Student: One arginine on this target draws two aspartates of the starting nanobody at once, so charge clearly matters here. The target is a DUF2188 domain-containing protein from Caulobacter, and I have both sequences, numbered straight along each chain.
Target: MSDAAHCQRIEIAHVPDGWVVTEDGRLAGFFDSAETAYKRALAICGELFERGVPSRVYELPALA
Starting nanobody: QVQLQESGGGLVQAGGSLRLSCAASGSKRPFLIMDWDRQAPGKQRELVATIFANGYANYADSVKGRFTISRDNAKNTVYLQMNSLKPEDTAVYYCNAAEVRSSSNFDEYWGQGTQVTVSS

A model of the two together, with the target as the first chain:
Amino acid sequence: MSDAAHCQRIEIAHVPDGWVVTEDGRLAGFFDSAETAYKRALAICGELFERGVPSRVYELPALA
Amino acid sequence: QVQLQESGGGLVQAGGSLRLSCAASGSKRPFLIMDWDRQAPGKQRELVATIFANGYANYADSVKGRFTISRDNAKNTVYLQMNSLKPEDTAVYYCNAAEVRSSSNFDEYWGQGTQVTVSS
């Protein structure tokens, strides 16, 4: 394995019209609730885990 | 029709600063996410910085502390302030924006790129 210590970042952000999920900075979903956004993020984690790719979910803070 | 126009690239000495701008026109909705990527010759395109519609920003480890992304939602414009530039930052910098059509369908838009060259 080419074992970079690289861990894919899966991010959940609350934006004015809903919740955004990104995978390594690329848009991976847009939802009208935090619950569905988290479910999407966890599904992505599961898929990466099945391929042996480490990942981590971050909920990004609101800024005002 | 959405168009992204990048500006602010150029030649600068190591330790110097540049500010890139990317203005979006033709959008019917605010972008959920805007970012800057870069690509050096012979390398894969690399995500540099991302900014969300709520203003939260994220950075590649290689630029953290030196680069700052910001956006003006009223103008649909994203900026990249690049300080303490190194020769390793030499690349074509691309602006990207994503607009949602549905929960699984997104339109992505890219600018044509602006060259940043950092000499030692």
């Amino acid at each position: 394995m080419s074992d970079a210590a690289h861990c894919q970042r899966i991010e959940i952000a609350h934006v004015p019209d809903g919740w955004v999920v990104t995978e390594d900075g690329r848009l991976a979903g847009f939802f009208d609730s935090a619950e569905t956004a988290y479910k999407r993020a966890l599904a992505i984690c599961g898929e990466l885990f099945e391929r042996g790719v480490p990942s981590r979910v971050y909920e990004l803070p609101a800024l005002a | 029709q959405v168009q992204l126009q990048e500006s602010g690239g150029g030649l600068v000495q190591a330790g110097g600063s540049l500010r890139l701008s990317c203005a979006a026109s033709g959008s019917k909705r605010p972008f959920l996410i805007m970012d800057w990527d870069r690509q050096a010759p012979g390398k894969q395109r690399e995500l540099v910085a991302t900014i969300f519609a709520n203003g939260y920003a994220n950075y590649a480890d290689s630029v953290k502390g030196r680069f700052t992304i910001s956006r003006d939602n009223a103008k649909n414009t994203v900026y990249l302030q690049m300080n303490s530039l190194k020769p390793e930052d030499t690349a074509v910098y691309y602006c990207n924006a994503a607009e949602v059509r549905s929960s699984s369908n997104f339109d992505e838009y890219w600018g044509q790129g602006t060259q940043v060259t950092v000499s030692s």
What surrounds that arginine?

Tutor: It is the target's Arg26, modelled in salt bridges with the binder's Asp35 and Asp37. Around it lie greasy target residues, Val20, Leu27, Phe30 and Leu60, along with the acids Glu11 and Asp17. All the structures and verdicts we discuss are computed, not measured, so whether any design really binds is unknown.

Student: The first design has two substitutions: Tyr56 to Phe in CDR2 and Ala98 to Met in CDR3. How does it do?

Tutor: It is predicted to bind worse, so the running best is still the start. There, Tyr56 rests on the target's Leu60 and Pro61, and Ala98 touches Leu27. With both changed, the model settles on no trustworthy placement. Phenylalanine keeps the ring but loses the hydroxyl, and methionine is bulkier than alanine; either could be responsible.

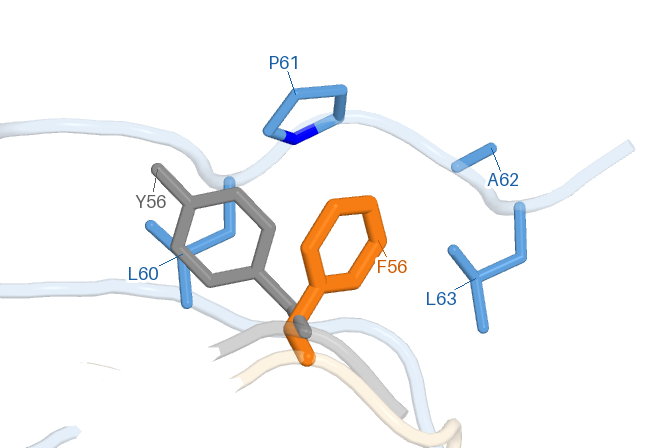
Tyr56 to Phe on the binder, old side chain gray and new one orange, with the target's Leu60, Pro61, Ala62 and Leu63 in blue. Only one of the repeated predictions is pictured each time, with dashes for its possible hydrogen bonds; the description keeps to bonds found in a majority of the models.

Student: Next, from the same start: Leu32 to Phe in CDR1, Tyr56 to Leu, and Ser103 to Leu in CDR3.

Tutor: This design comes out behind in the prediction, and the start remains the running best. Leu32 sits against the target's Val20 and Phe30, while Ser103 shares a backbone-to-backbone hydrogen bond with Phe30. None of these contacts can be relied on in the new model. Leucine at 56 is greasy but has neither ring nor hydroxyl, a possible weakness, though three changes came together.

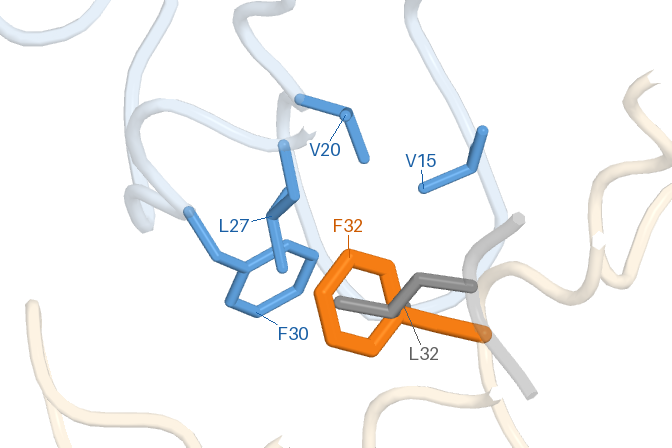
Leu32 to Phe on the binder, beside the target's Val15, Val20, Leu27 and Phe30.

Student: What about Tyr56 to Asn with Phe106 to Asp, the latter in CDR3?

Tutor: The pair is computed to be unfavorable, so nothing is carried forward. Phe106 lies on a greasy stretch of the target, Leu27, Ala28 and Gly29. A charged aspartate is probably a poor match for it, and asparagine at 56 is smaller and more polar than tyrosine. The predicted complex no longer holds together with confidence, and the two effects can't be separated.

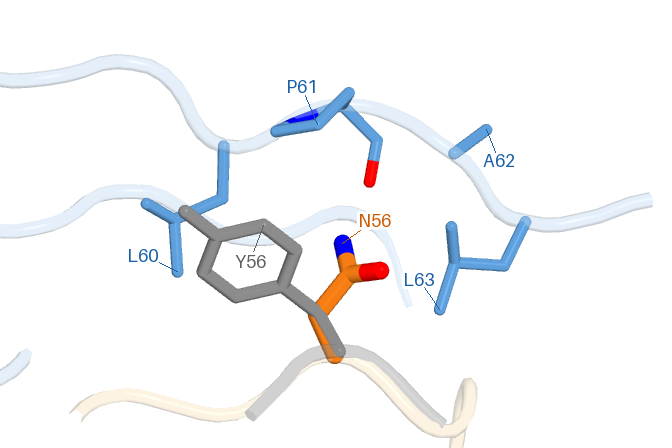
Tyr56 to Asn on the binder, laid onto the earlier design's pose, with the target's Leu60, Pro61, Ala62 and Leu63.

Student: Then Tyr56 to Val, Ala98 to Glu and Ser103 to Asn, again on the start.

Tutor: By the model, this one is less likely to bind, and the running best stands. Ala98 faces Leu27, where glutamate would bring both bulk and charge, a plausible handicap. Valine also gives up tyrosine's ring against Leu60 and Pro61. The model offers no dependable pose for any of the three, so the blame stays shared.

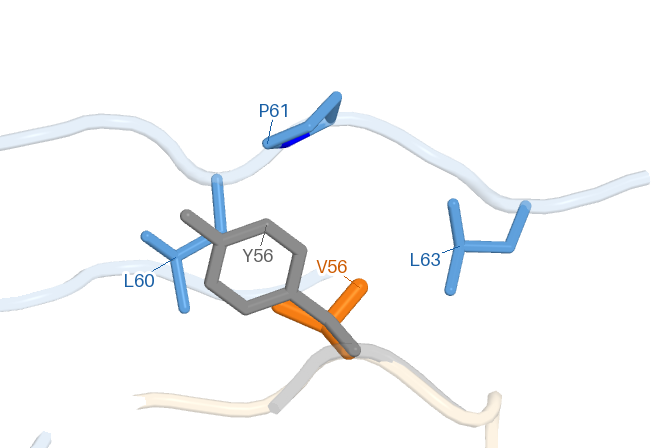
Tyr56 to Val on the binder, laid onto the earlier design's pose, with the target's Leu60, Pro61 and Leu63.

Student: Now three in CDR2: Thr50 to Gln, Ala53 to Phe and Gly55 to Asp.

Tutor: That design is predicted to bind worse, leaving the start in place. Ala53 nestles on the target's Val15, while Thr50 only grazes Gly25 and Gly55 only grazes Leu63. All three replacements are larger, so crowding is a fair guess, but with no credible pose to inspect it remains a guess.

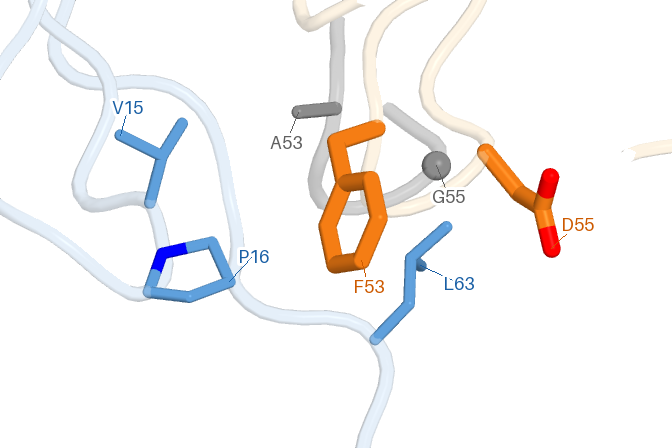
Ala53 to Phe and Gly55 to Asp on the binder, near the target's Val15, Pro16 and Leu63.

Student: Gly55 to Phe, Tyr56 to Phe and Phe106 to Tyr?

Tutor: It falls behind in the prediction, and the running best is unchanged. Glycine has no side chain, so phenylalanine at 55 adds a great deal of bulk near Leu63. That may be the trouble, but Tyr56 and Phe106 changed too, and the model can't place the group with confidence. The result doesn't condemn tyrosine at 106 by itself.

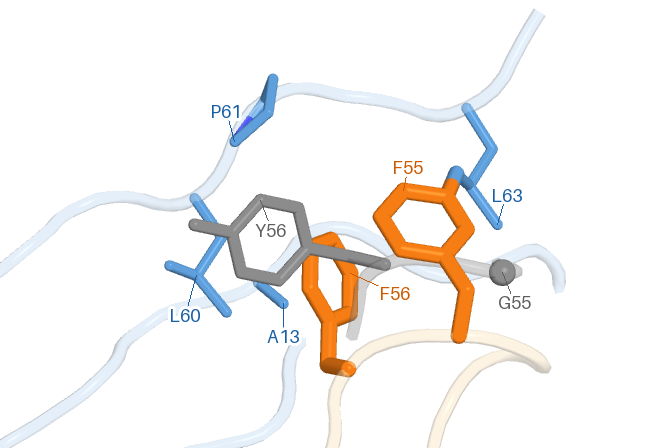
Tyr56 to Phe and Gly55 to Phe on the binder, with the target's Ala13, Leu60, Pro61 and Leu63.

Student: Asn58 in CDR2 hydrogen-bonds to the target's Glu11. Suppose it becomes Asp, with Val100 to Phe in CDR3?

Tutor: The outcome is a draw: about equally likely to bind, by the model, so the start is kept. Asp58 forms a salt bridge with the target's Arg9 but also sits close to Glu11, which carries the same charge. That gain and that cost may offset each other. Phe100 still lies against Phe30, as Val100 did, and the binder's Ile33 picks up Thr22.

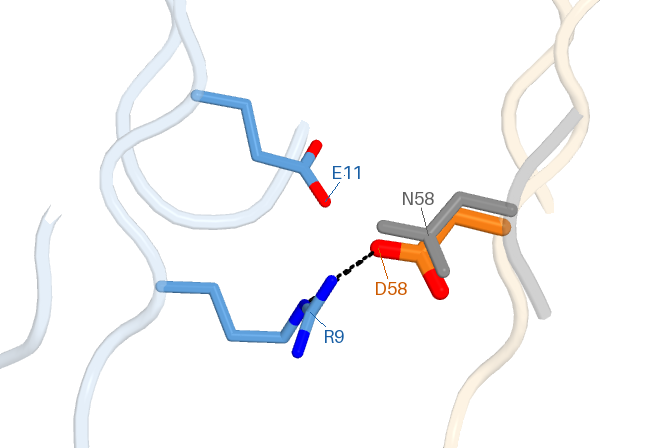
Asn58 to Asp on the binder, between the target's Arg9 and Glu11.

Student: Leu32 to Tyr with Asn58 to Ser?

Tutor: Again there is no real difference in the prediction, and the start stays. Tyr32 keeps Val20 and Phe30, adds Val15 and hydrogen-bonds to Asp17; Ser58 keeps the bond to Glu11. Elsewhere, the binder's Glu108 gains a salt bridge with Arg26. The contacts don't explain why these additions bring no advantage.

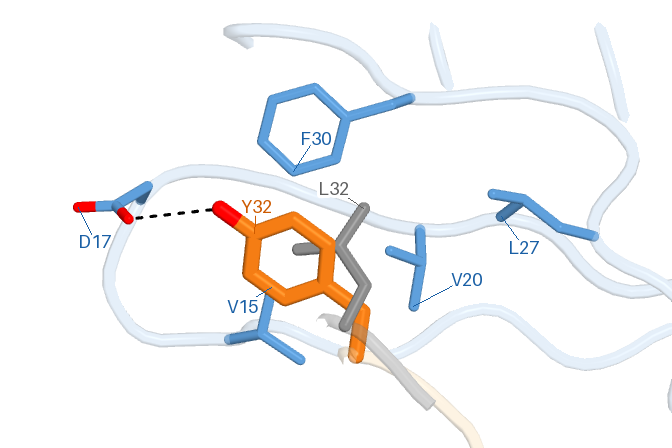
Leu32 to Tyr on the binder, with the target's Val15, Asp17, Val20, Leu27 and Phe30.

Student: Ala53 to Asp and Phe106 to Met?

Tutor: The two together are computed to be unfavorable, and neither is kept. Aspartate puts a charge where alanine met greasy Val15, while methionine is greasy but lacks phenylalanine's flat ring. Either might hurt; the model yields no firm pose to decide between them.

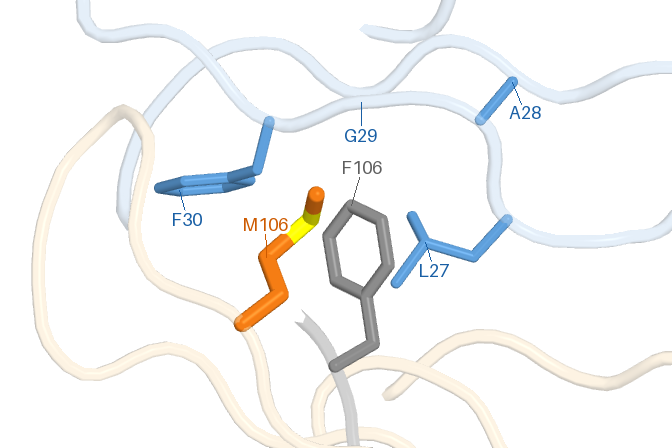
Phe106 to Met on the binder, with the target's Leu27, Ala28, Gly29 and Phe30.

Student: Tyr56 to Arg and Phe106 to Ser?

Tutor: Worse than the running best, by the model, so the start holds. Arginine replaces an aromatic ring with a charged chain beside Leu60 and Pro61, and serine is too small to cover what Phe106 covers. Both look like poor trades, though the pose is too uncertain to show which matters more.

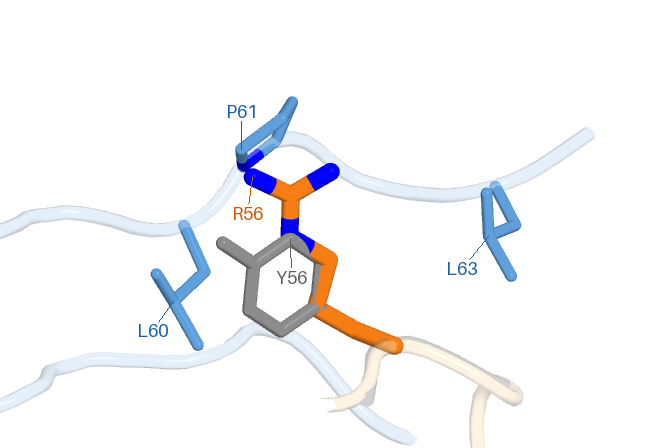
Tyr56 to Arg on the binder, with the target's Leu60, Pro61 and Leu63.

Student: Ile33 to Trp in CDR1, Gly55 to Ser, and Asn96 to Ile in CDR3?

Tutor: This design is less likely to bind, by the model, and is dropped. The original residues make only light contact: Ile33 with Thr22, Gly25 and Leu27, Gly55 with Leu63, and Asn96 with Arg26. Tryptophan is much larger than isoleucine and may not fit, but no reliable placement emerges to confirm it.

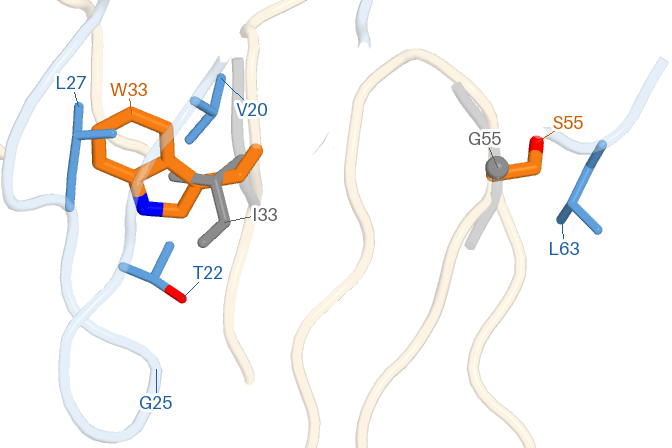
Ile33 to Trp and Gly55 to Ser on the binder, laid onto the earlier design's pose, with the target's Val20, Thr22, Gly25, Leu27 and Leu63.

Student: Tyr56 to Arg, Asn58 to Arg, and Glu108 to Phe in CDR3?

Tutor: It trails in the prediction, so the start is still the running best. Glu108 had no steady contact to lose. Arg58 could in principle attract Glu11, but the target's Arg9 is nearby and would repel it. The model doesn't commit to a pose, and the three changes can't be untangled.

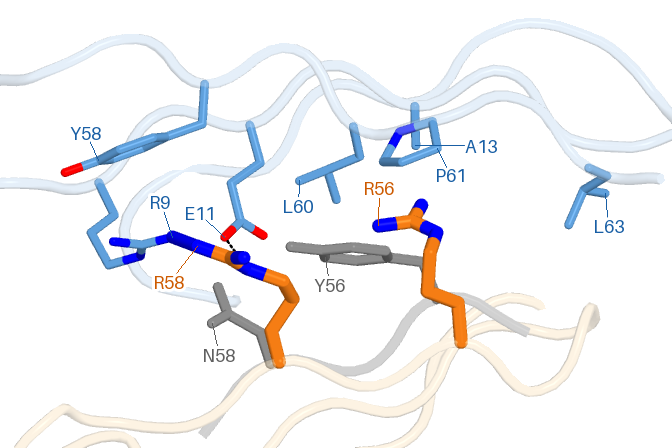
Asn58 to Arg and Tyr56 to Arg on the binder, with the target's Arg9, Glu11, Ala13, Tyr58, Leu60, Pro61 and Leu63.

Student: Pro30 to Ser in CDR1 and Asn105 to Thr in CDR3. Neither original residue has a steady contact.

Tutor: The design comes out far ahead in the prediction, and both substitutions join the running best. Ser30 now hydrogen-bonds to the target's Asp17, a fitting partner for a small polar side chain. Thr105 merely brushes Phe30. Val100 moves onto Asp17, and Asp35 loses its salt bridge with Arg26. The pair was never split, so the credit is shared.

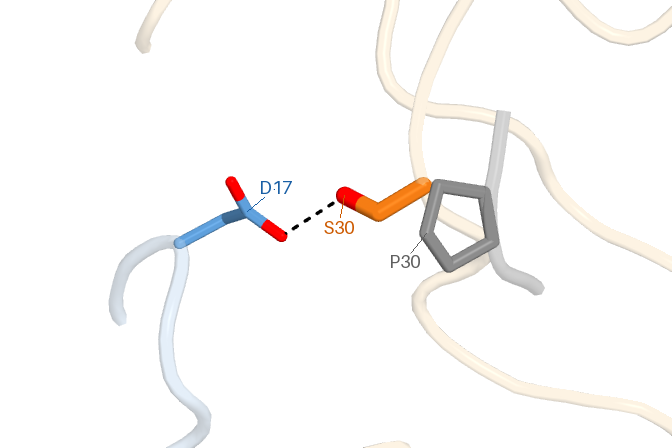
Pro30 to Ser on the binder, beside the target's Asp17.

Student: On top of those two, Asn58 to His and Phe106 to Tyr?

Tutor: They are predicted to bind better, and both are carried forward. His58 hydrogen-bonds to the backbone of Asp24 and lies on Asp24 and Gly25. Tyr106 keeps the contacts Phe106 had with Leu27 and Phe30, presumably because it is still aromatic. Thr50 also gains Gly25 and Asp61 gains a hydrogen bond to His6, while Tyr56 loses Pro61.

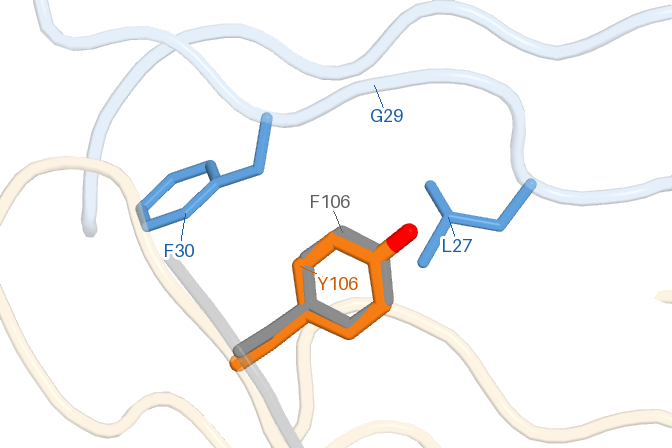
Phe106 to Tyr on the binder, with the target's Leu27, Gly29 and Phe30.

Student: Ala57 to Thr in CDR2 and Ser103 to Arg?

Tutor: The prediction hardly moves, so neither is kept. Arg103 forms a salt bridge with the target's Asp32, opposite charges meeting, where Ser103 had only light contacts. Residue 57 has no steady contact before or after. The contacts don't say why the new bridge fails to help.

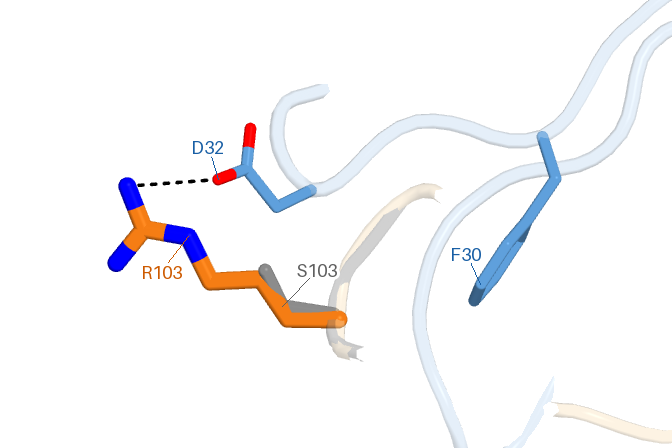
Ser103 to Arg on the binder, with the target's Phe30 and Asp32.

Student: Ile33 to Leu and Asp35 to Asn in CDR1, with Asn54 to Gln in CDR2?

Tutor: The trio is computed to be favorable, and all three enter the running best. Leu33 keeps Leu27, and Asn35 just reaches Arg26, which Asp35 no longer held. Gln54 keeps Val15 and adds Leu63, perhaps because it is longer. Tyr56 regains Pro61. No single substitution can claim the gain.

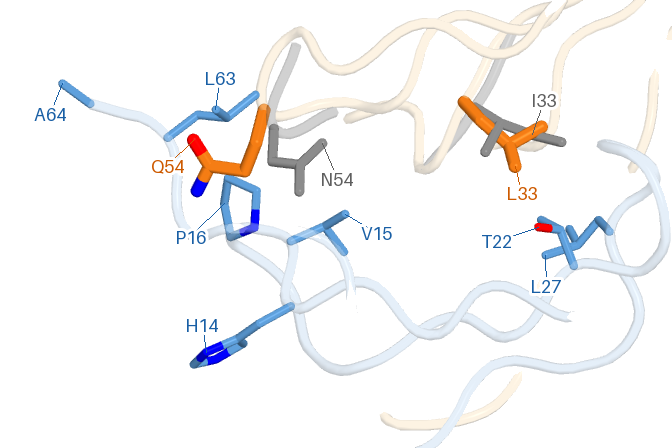
Asn54 to Gln and Ile33 to Leu on the binder, with the target's His14, Val15, Pro16, Thr22, Leu27, Leu63 and Ala64.

Student: Ala53 to Ile, with Ser103 to Arg once more?

Tutor: It is predicted to bind worse, and the running best stays put. Ile53 still meets Val15, but its extra bulk may disturb the neighbors: Ser30 loses Asp17, Phe52 loses Val20 and Tyr56 loses Pro61. Tyr56 turns to Glu11 instead, and Ser104 gains Phe31. Arg103 now only skims Asp17 and Asp32.

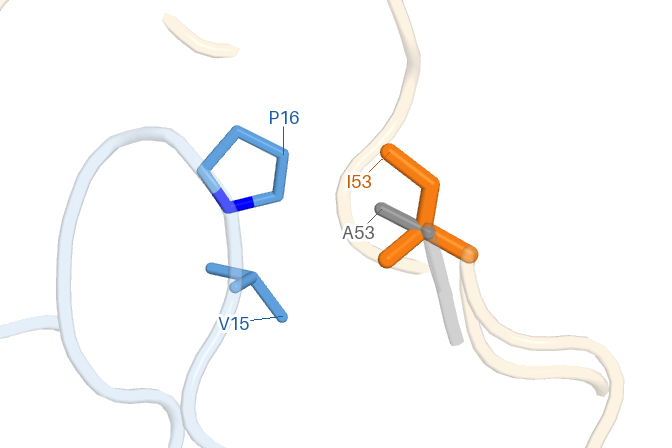
Ala53 to Ile on the binder, with the target's Val15 and Pro16.

Student: Which design finishes best overall?

Tutor: The one with Ser30, Leu33, Asn35, Gln54, His58, Thr105 and Tyr106. It is predicted to bind far better than the start, with a confident modelled interface.
Final nanobody: QVQLQESGGGLVQAGGSLRLSCAASGSKRSFLLMNWDRQAPGKQRELVATIFAQGYAHYADSVKGRFTISRDNAKNTVYLQMNSLKPEDTAVYYCNAAEVRSSSTYDEYWGQGTQVTVSS

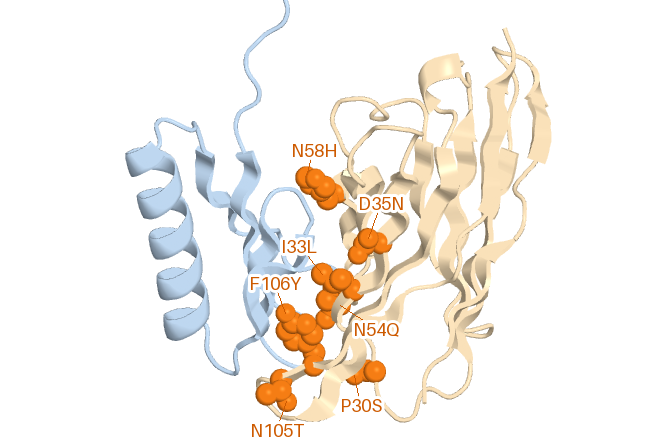
The whole final complex, target pale blue and binder pale orange, with the side chains that differ from the start as orange spheres.

Student: So what does this target want from a binder?

Tutor: The predictions favor a greasy core with polar contacts around it. Leu32, Leu33, Phe52 and an aromatic residue at 106 cover Val20, Leu27, Phe30 and Leu60. Tyr56 deserves keeping: every design that replaced it fell behind, though always with other changes. Ala53 should probably stay small, since Phe, Asp and Ile all sat in losing designs, and Gly55 is best left alone for the same kind of reason.

Student: And the polar positions?

Tutor: Asp37 holds Arg26, Ser30 suits Asp17, and Gln54 reaches Val15 and Leu63. Position 58 tolerates several polar residues; histidine, which reaches both Glu11 and the backbone of Asp24 in the final model, appears in the best design. What to avoid is charge against the greasy patches, or bulk at 53 and 55. An added salt bridge is no guarantee either, as Asp58 and Arg103 show. Most substitutions came in groups, so these are leanings, not proofs.